Biochemist: The target is a SnoaL-like domain-containing protein from Pseudomonadota: MGAEKMNRAAAECFVAAWCANWCRVDIEAVVAHLADNAEMRSPLALKLTDSPIVTGAENIRAYWQRAYGHVESADLKILNWSWDDTIARLTVWWQLDDTRASEFMDFDDAGRVVRSEAFYGK

The starting nanobody is: ELQLVESGGGLVQAGGSLTVSCAASGFTFDDVFSHWSRQAPGKERELVATILPIDITFYADTVKGRFTISRDNAKNTLYLQMNSLKPEDTAMYYCARLIDPETDEYYWGQGTQVTVSG

Predicted starting complex, target first:
Amino acid sequence: MGAEKMNRAAAECFVAAWCANWCRVDIEAVVAHLADNAEMRSPLALKLTDSPIVTGAENIRAYWQRAYGHVESADLKILNWSWDDTIARLTVWWQLDDTRASEFMDFDDAGRVVRSEAFYGK
Amino acid sequence: ELQLVESGGGLVQAGGSLTVSCAASGFTFDDVFSHWSRQAPGKERELVATILPIDITFYADTVKGRFTISRDNAKNTLYLQMNSLKPEDTAMYYCARLIDPETDEYYWGQGTQVTVSG
């Protein structure tokens, strides 16, 4: 985690780390990238918590532990990604086994994720 | 009354394929975590495949690429398609459905035996 504004080179490193951390299901390592007040939107959160939005890094940690805490490893692959320097947004297209999804993440000036949304489509 | 009933087990030759199924009554699979686990004689039960409410799936390393978990919500049935079977896949196969995510408590079926010969 840096105290510096994200750029494309940093976004590339982030994508590699994000992928590796999720492949290990290392929830603490993933949470370390979040701003304290991060907001996450996901269809899975709607099923687990009755809201598609989880606010706050600690609440997101609890949600991820509930969803994935019993999973030892995942076969996550990055299919493509892009970075928009103007709005500090990373968009990732990824695949988990037979499931494809896309996700965008917005970063603050300290390089932490302040908002993300995941989309699970076919 | 809640029930999970596995079926489709049997004897199959090494390299063959088999599908086991798990029919639910009293609840549905479409909004819950479910999994297949297996237990060979003298071994601990191990998680084989998991499916989440929006069809996100996970597999044990020992079965990746050979086994597929799926769900048919219209039939309220969970499936495990097993291909390229090996003698070490011989086990009692159990389906399970999450009851309480905070305690990680699952409802379990009675199991169906899969025996791989050769």
């Amino acid at each position: 985690m840096g105290a510096e504004k994200m750029n494309r080179a940093a976004a590339e490193c982030f994508v590699a780390a994000w992928c590796a951390n999720w492949c290990r299901v290392d929830i603490e390592a993933v949470v370390a990238h979040l701003a304290d007040n991060a907001e996450m939107r996901s269809p899975l959160a709607l099923k687990l918590t009755d809201s598609p939005i989880v606010t706050g890094a600690e609440n997101i940690r609890a949600y991820w532990q509930r969803a994935y805490g019993h999973v030892e490893s995942a076969d996550l692959k990055i299919l493509n990604w892009s970075w928009d320097d103007t709005i500090a947004r990373l968009t990732v297209w990824w695949q988990l086994d037979d499931t494809r999804a896309s996700e965008f993440m917005d970063f603050d000036d300290a390089g932490r994720v302040v908002r993300s949304e995941a989309f699970y489509g076919k | 009354e809640l029930q999970l009933v596995e079926s489709g087990g049997g004897l199959v030759q090494a390299g063959g394929s088999l599908t086991v199924s798990c029919a639910a009554s009293g609840f549905t699979f479409d909004d819950v975590f479910s999994h297949w686990s297996r237990q060979a004689p003298g071994k601990e039960r191990e998680l084989v495949a998991t499916i989440l409410p929006i069809d996100i799936t996970f597999y044990a390393d020992t079965v990746k690429g050979r086994f597929t978990i799926s769900r048919d919500n219209a039939k309220n049935t969970l499936y495990l398609q097993m291909n390229s079977l090996k003698p070490e896949d011989t086990a009692m196969y159990y389906c399970a459905r999450l009851i309480d995510p905070e305690t990680d408590e699952y409802y379990w079926g009675q199991g169906t035996q899969v025996t791989v010969s050769g």

Structural biologist: Every structure and outcome here is a computational prediction, not a measurement.

Biochemist: Is binding better after F33N/I54D in the nanobody, or not?

Structural biologist: It's predicted to be far worse. The binder's F33, in CDR1, rests against target L48, A67 and H70, and its I54, in CDR2, against target P43, L44 and Y120. The mutant cannot be placed reliably, probably because small polar groups suit these largely nonpolar patches poorly.

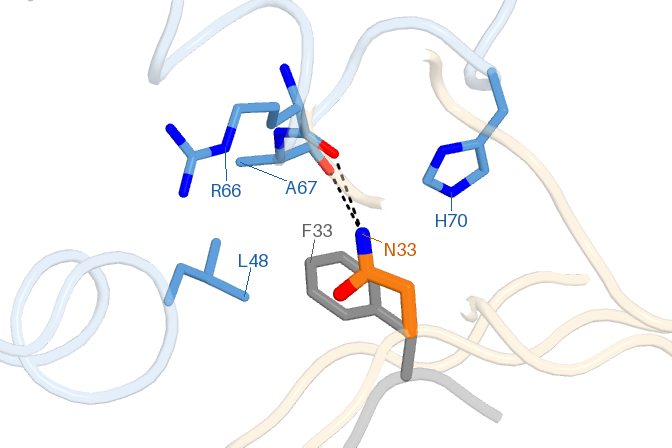
F33N beside target L48, A67 and H70, with the old side chain gray, the new one orange and target residues blue. The close-ups each come from a single predicted structure, whose polar contacts are dashed; the text follows the consensus of the predictions, so the two can differ.

Biochemist: Is F58W tolerated without loss of affinity?

Structural biologist: No, predicted affinity falls. The binder's F58, in CDR2, nestles among target Y68, V71, A74 and L96. Tryptophan yields no convincing complex, suggesting its larger ring fits badly.

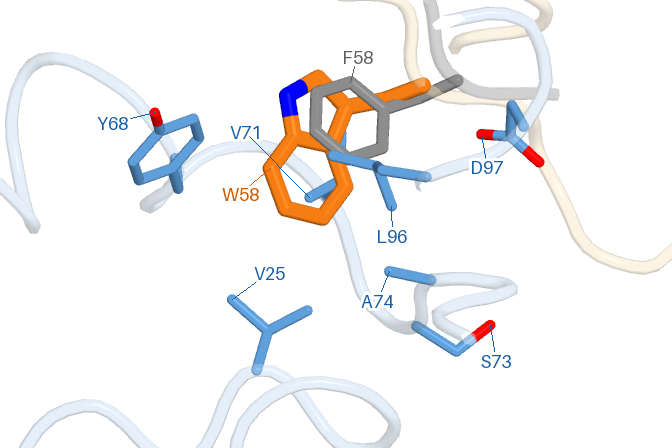
F58W among target Y68, V71, A74 and L96.

Biochemist: Does I54M/D104S/Y106G leave binding increased, decreased or unchanged?

Structural biologist: About unchanged in the prediction, so the starting design stays. Methionine, also hydrophobic, keeps isoleucine's contacts with target P43, L44 and Y120. Binder positions 104 and 106, in CDR3, make no lasting contact before or after.

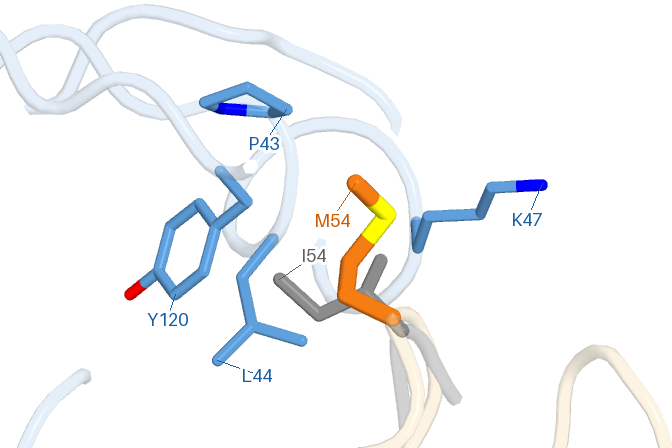
I54M near target P43, L44 and Y120.

Biochemist: Is binding enhanced by S34M/L98Q?

Structural biologist: Yes, modelled binding is enhanced, making this the best design so far. Neither position, in CDR1 and CDR3 respectively, steadily touches the target before or after. The binder's T50 now meets target H70, but the contacts don't really explain the gain.

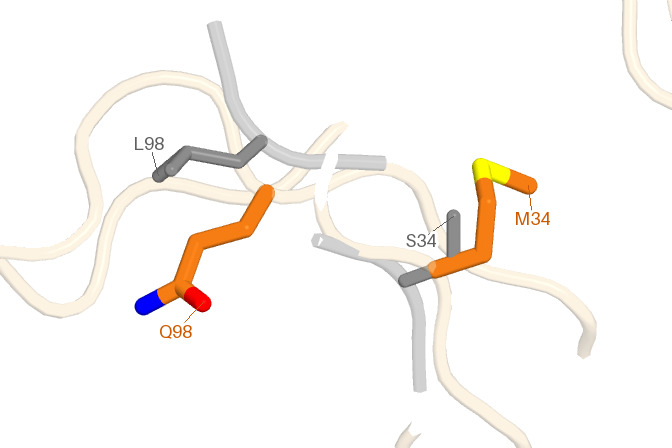
L98Q and S34M, with no target residue close enough to draw.

Biochemist: Is binding better after M34S/E102D/T103S?

Structural biologist: No, it's predicted to be worse. The binder's E102 lies against target R66, and aspartate forms a salt bridge there, while positions 34 and 103 stay out of steady contact. Elsewhere, binder D31 loses its bridge to target K47, and binder P101 leaves target R66. No single mutation can be blamed.

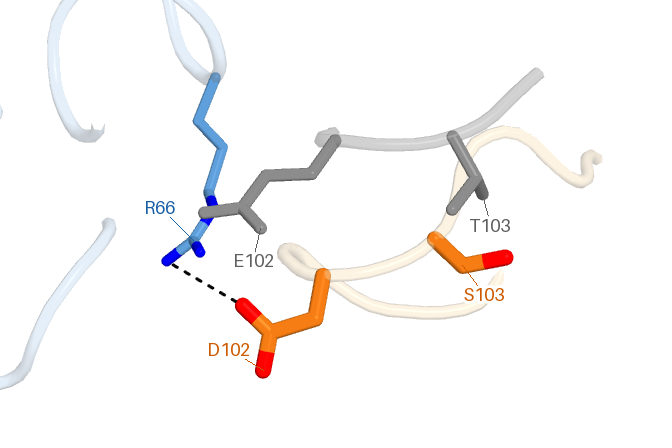
E102D and T103S near target R66, with the old binder laid onto the new pose.

Biochemist: Is T50M/P53N/P101S tolerated?

Structural biologist: No, computed affinity drops sharply. Binder T50 touches target H70, binder P53 meets target L44 and K47, and binder P101 leans on target R66. The mutant has no dependable placement; losing the prolines may cost both nonpolar contact and loop rigidity.

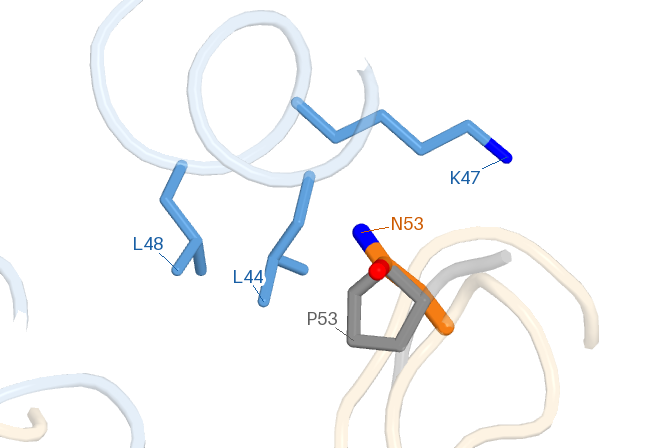
P53N beside target L44, K47 and L48.

Biochemist: How would you classify the effect of L52N on binding?

Structural biologist: Greatly increased in the prediction, and it becomes the best design so far. Leucine at this CDR2 position rests on target Y68, whereas asparagine sits against target A67 and hydrogen-bonds to its backbone. The nanobody shifts: its F33 trades target L48 for Y68 and V71, and its D31 switches salt bridges from target K47 to R66. The directional backbone bond plausibly anchors this arrangement.

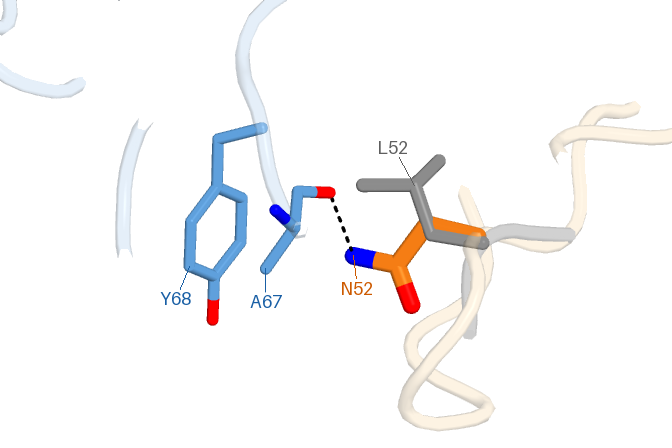
L52N near target A67 and Y68, with the old binder laid onto the new pose.

Biochemist: Does D31N/I54T enhance binding?

Structural biologist: No, expected binding is greatly diminished, and no credible complex emerges. Since the shift, binder I54 is surrounded by target L44, K47, L48, Y63, A67 and Y68. Smaller, polar threonine probably fills that space poorly, while D31N removes the charge pairing with target R66. Either could matter.

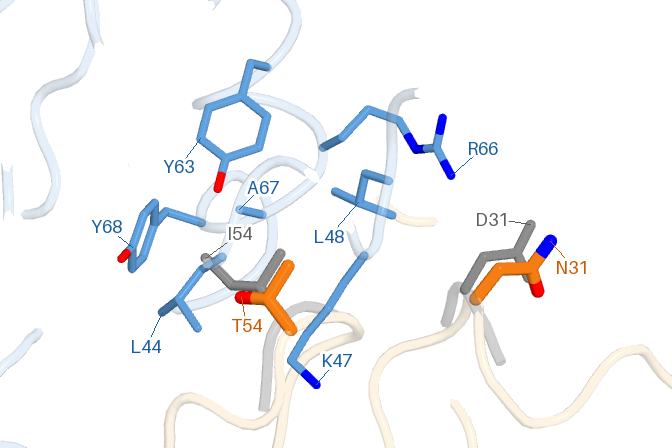
I54T and D31N near target L44, L48, Y63, R66 and Y68, with the mutant laid onto the earlier pose.

Biochemist: Is binding better with F33Y/D55E, or not?

Structural biologist: Not better; it's predicted to be worse. Binder F33 contacts target A67, Y68, H70 and V71. Tyrosine hydrogen-bonds to the nearby target backbone but keeps only the packing against H70, and binder D104 loses its hydrogen bond to that histidine. D55E preserves a salt bridge with target K47. The new bonds may not repay the lost packing.

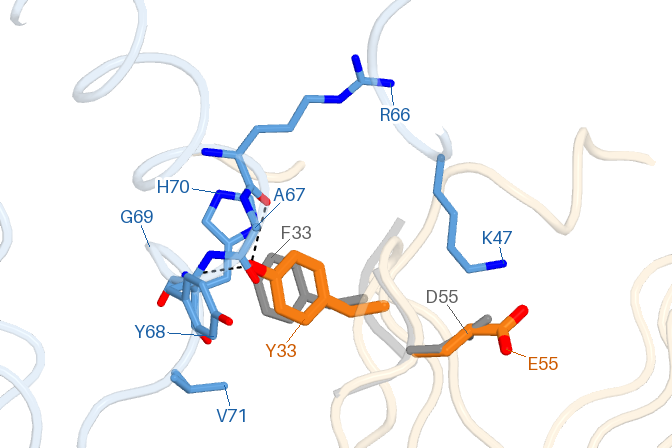
F33Y and D55E with target K47 and the stretch from R66 to V71.

Biochemist: Is F29D/P101L/D104N tolerated without losing affinity?

Structural biologist: Yes, predicted affinity is about unchanged, though the mutations aren't carried forward. Binder P101 touches target R66 and bonds through its backbone to target H70; leucine meets target L48 instead. D104N retains a hydrogen bond to target H70, and binder position 29 has no steady contact either way.

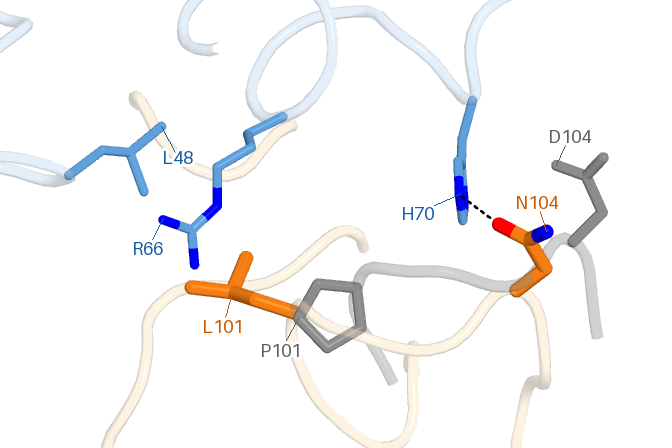
P101L and D104N near target L48, R66 and H70.

Biochemist: Is binding increased, decreased or unchanged by I56R?

Structural biologist: Greatly decreased, by the prediction. Binder I56, in CDR2, lies against target L44, Y68, L96 and T99. Arginine exchanges target L96 and T99 for W94 and Y120, hydrogen-bonding to the latter. Meanwhile binder Y59 loses its backbone bond to target D97, and binder D31 its bridge to target R66. A long, charged side chain here seems to unsettle the wider interface.

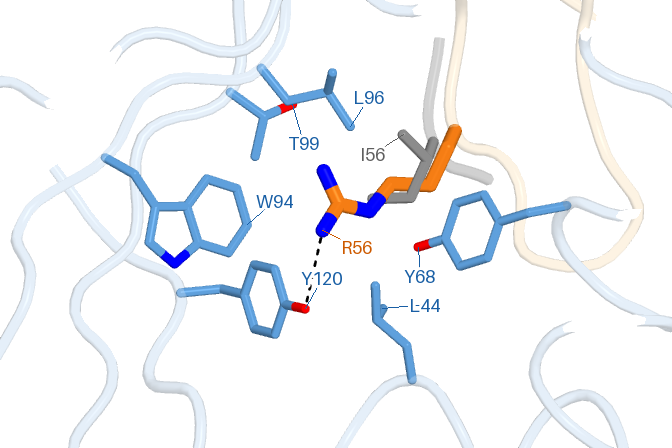
I56R among target L44, Y68, W94, L96, T99 and Y120.

Biochemist: Is binding enhanced in the I56L/F58H/D104Q mutant?

Structural biologist: No, modelled binding is much diminished, and the placement becomes uncertain. The mutations reshape the side chain against target L44, put a more polar ring beside target V71, A74 and L96, and alter a hydrogen-bond partner of target H70. Poorer hydrophobic fit is plausible, but the effects can't be separated.

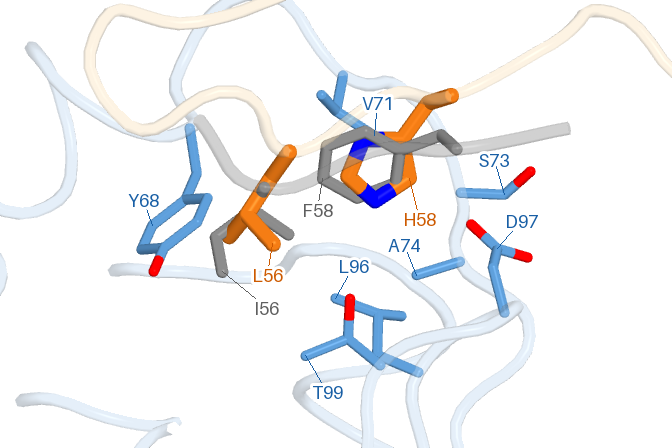
F58H and I56L near target Y68, V71, A74, L96 and T99.

Biochemist: Is binding better after P101L/T103S?

Structural biologist: Not better; it's predicted to be about the same, so neither is kept. Leucine only grazes target L48 and R66, giving up proline's backbone bond to target H70. Binder S103 makes a backbone bond to that histidine, which threonine merely brushes, and binder Y106 also bonds to it, perhaps compensating.

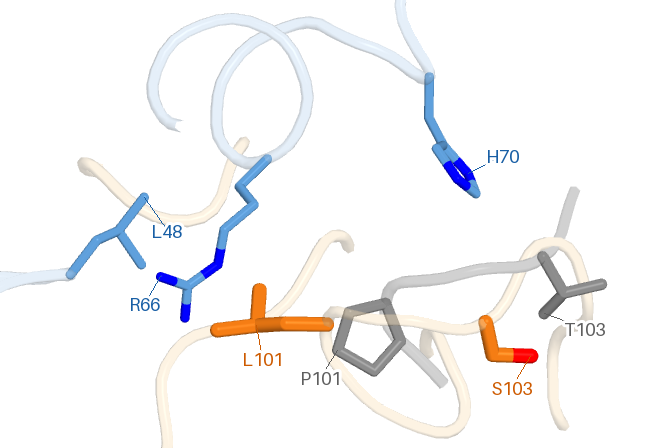
P101L and T103S beside target L48, R66 and H70.

Biochemist: Is the reversion Q98L tolerated?

Structural biologist: No, much of the predicted affinity is lost. In the best design so far, binder Q98 hydrogen-bonds to target H70, which leucine's side chain cannot do. The nanobody shifts, its D31 returning to target K47 and its F33 leaving target Y68 and V71 for L48. Glutamine apparently helps hold the newer pose, despite having no steady contact when first introduced.

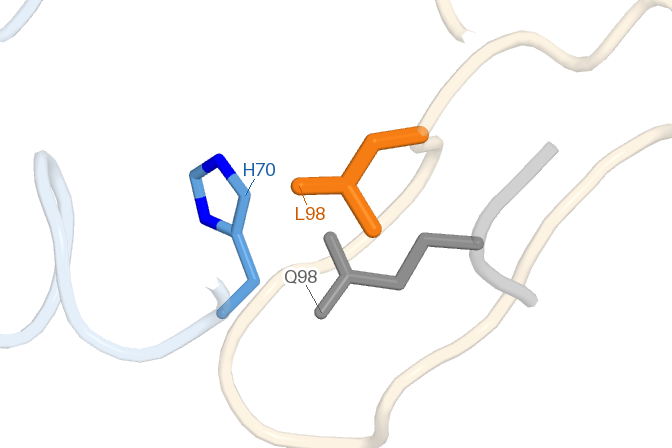
Q98L beside target H70.

Biochemist: How would you classify binding after F29D/D55G/T103S?

Structural biologist: Increased in the prediction, giving a new best design so far. D55G removes a salt bridge with target K47, binder position 29 still lacks steady contact, and position 103 still just skims target H70. Elsewhere, binder D31 gains contact with target L48, while binder Q98 settles against target H70 and binder Y106 hydrogen-bonds to it. Glycine may let CDR2 relax, but no mutation is isolated.

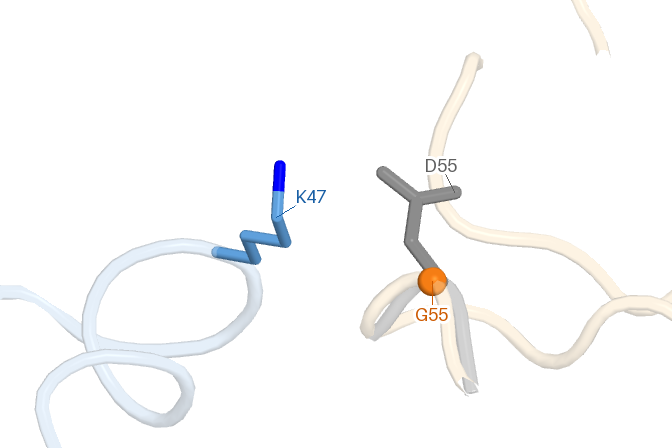
D55G near target K47.

Biochemist: Does Q98S enhance binding?

Structural biologist: No, computed binding is greatly diminished. Glutamine lies against target H70, whereas serine makes no lasting contact. The pose shifts, and binder N52 loses its bond to the target's A67 backbone. Taken with leucine, this suggests the position needs both reach and polarity.

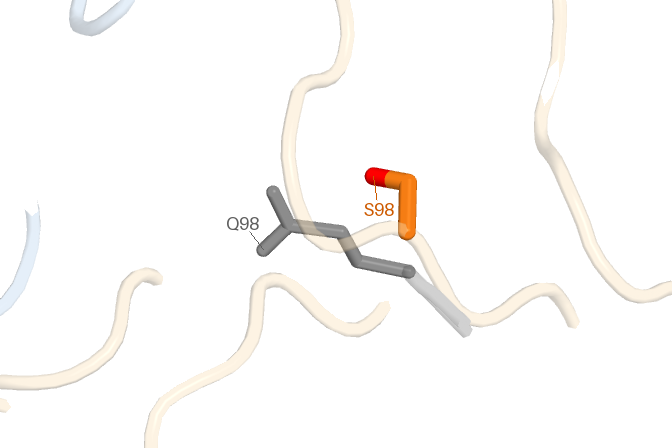
Q98S, with the old binder laid onto the new pose and no target residue close enough to draw.

Biochemist: Is binding better after N52D/P53L/I56H, or not?

Structural biologist: It's predicted to be far worse, with no trustworthy arrangement. Aspartate lacks the amide donor that binder N52 probably offers the target's A67 backbone. Leucine replaces a compact proline against target L48 and A67, and histidine brings polarity beside target L44 and T99. Any of these could contribute.

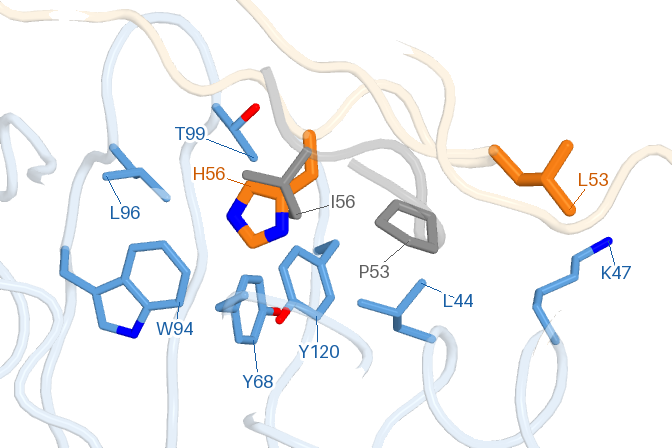
I56H and P53L near target L44, K47, Y68 and T99.

Biochemist: Which design is best overall, and what does this target want?

Structural biologist: The best carries F29D/S34M/L52N/D55G/L98Q/T103S and is predicted to bind far better than the start, with a confidently modelled interface: ELQLVESGGGLVQAGGSLTVSCAASGFTDDDVFMHWSRQAPGKERELVATINPIGITFYADTVKGRFTISRDNAKNTLYLQMNSLKPEDTAMYYCARQIDPESDEYYWGQGTQVTVSG

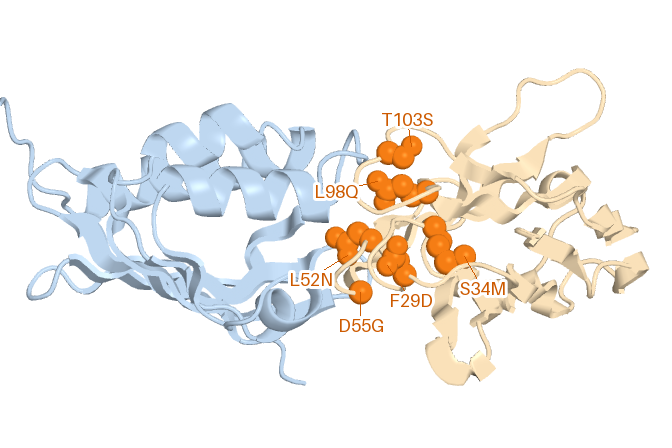
The final complex, with the target pale blue, the binder pale orange and side chains that differ from the start as orange spheres.

Structural biologist: The predictions favor a hydrophobic core on the binder: F33 against target A67, Y68, H70 and V71; P53, I54 and I56 over the patch around target L44 and L48; and F58 among target Y68, V71, A74 and L96.

They also favor well-placed amides, with the clearest support for binder N52 at the target's A67 backbone and binder Q98 at target H70. Around these, binder D104 and Y106 hydrogen-bond to target H70, binder D31 pairs with target R66, binder Y59 bonds to target D97 and D98, and the binder's framework K64 pairs with target D75 and D97.

On the binder, they disfavor arginine at 56, tryptophan at 58, leucine or serine at 98 and, judging from combined mutations, more polar residues in the core. An extra hydrogen bond or salt bridge seems a poor trade when it disturbs that fit.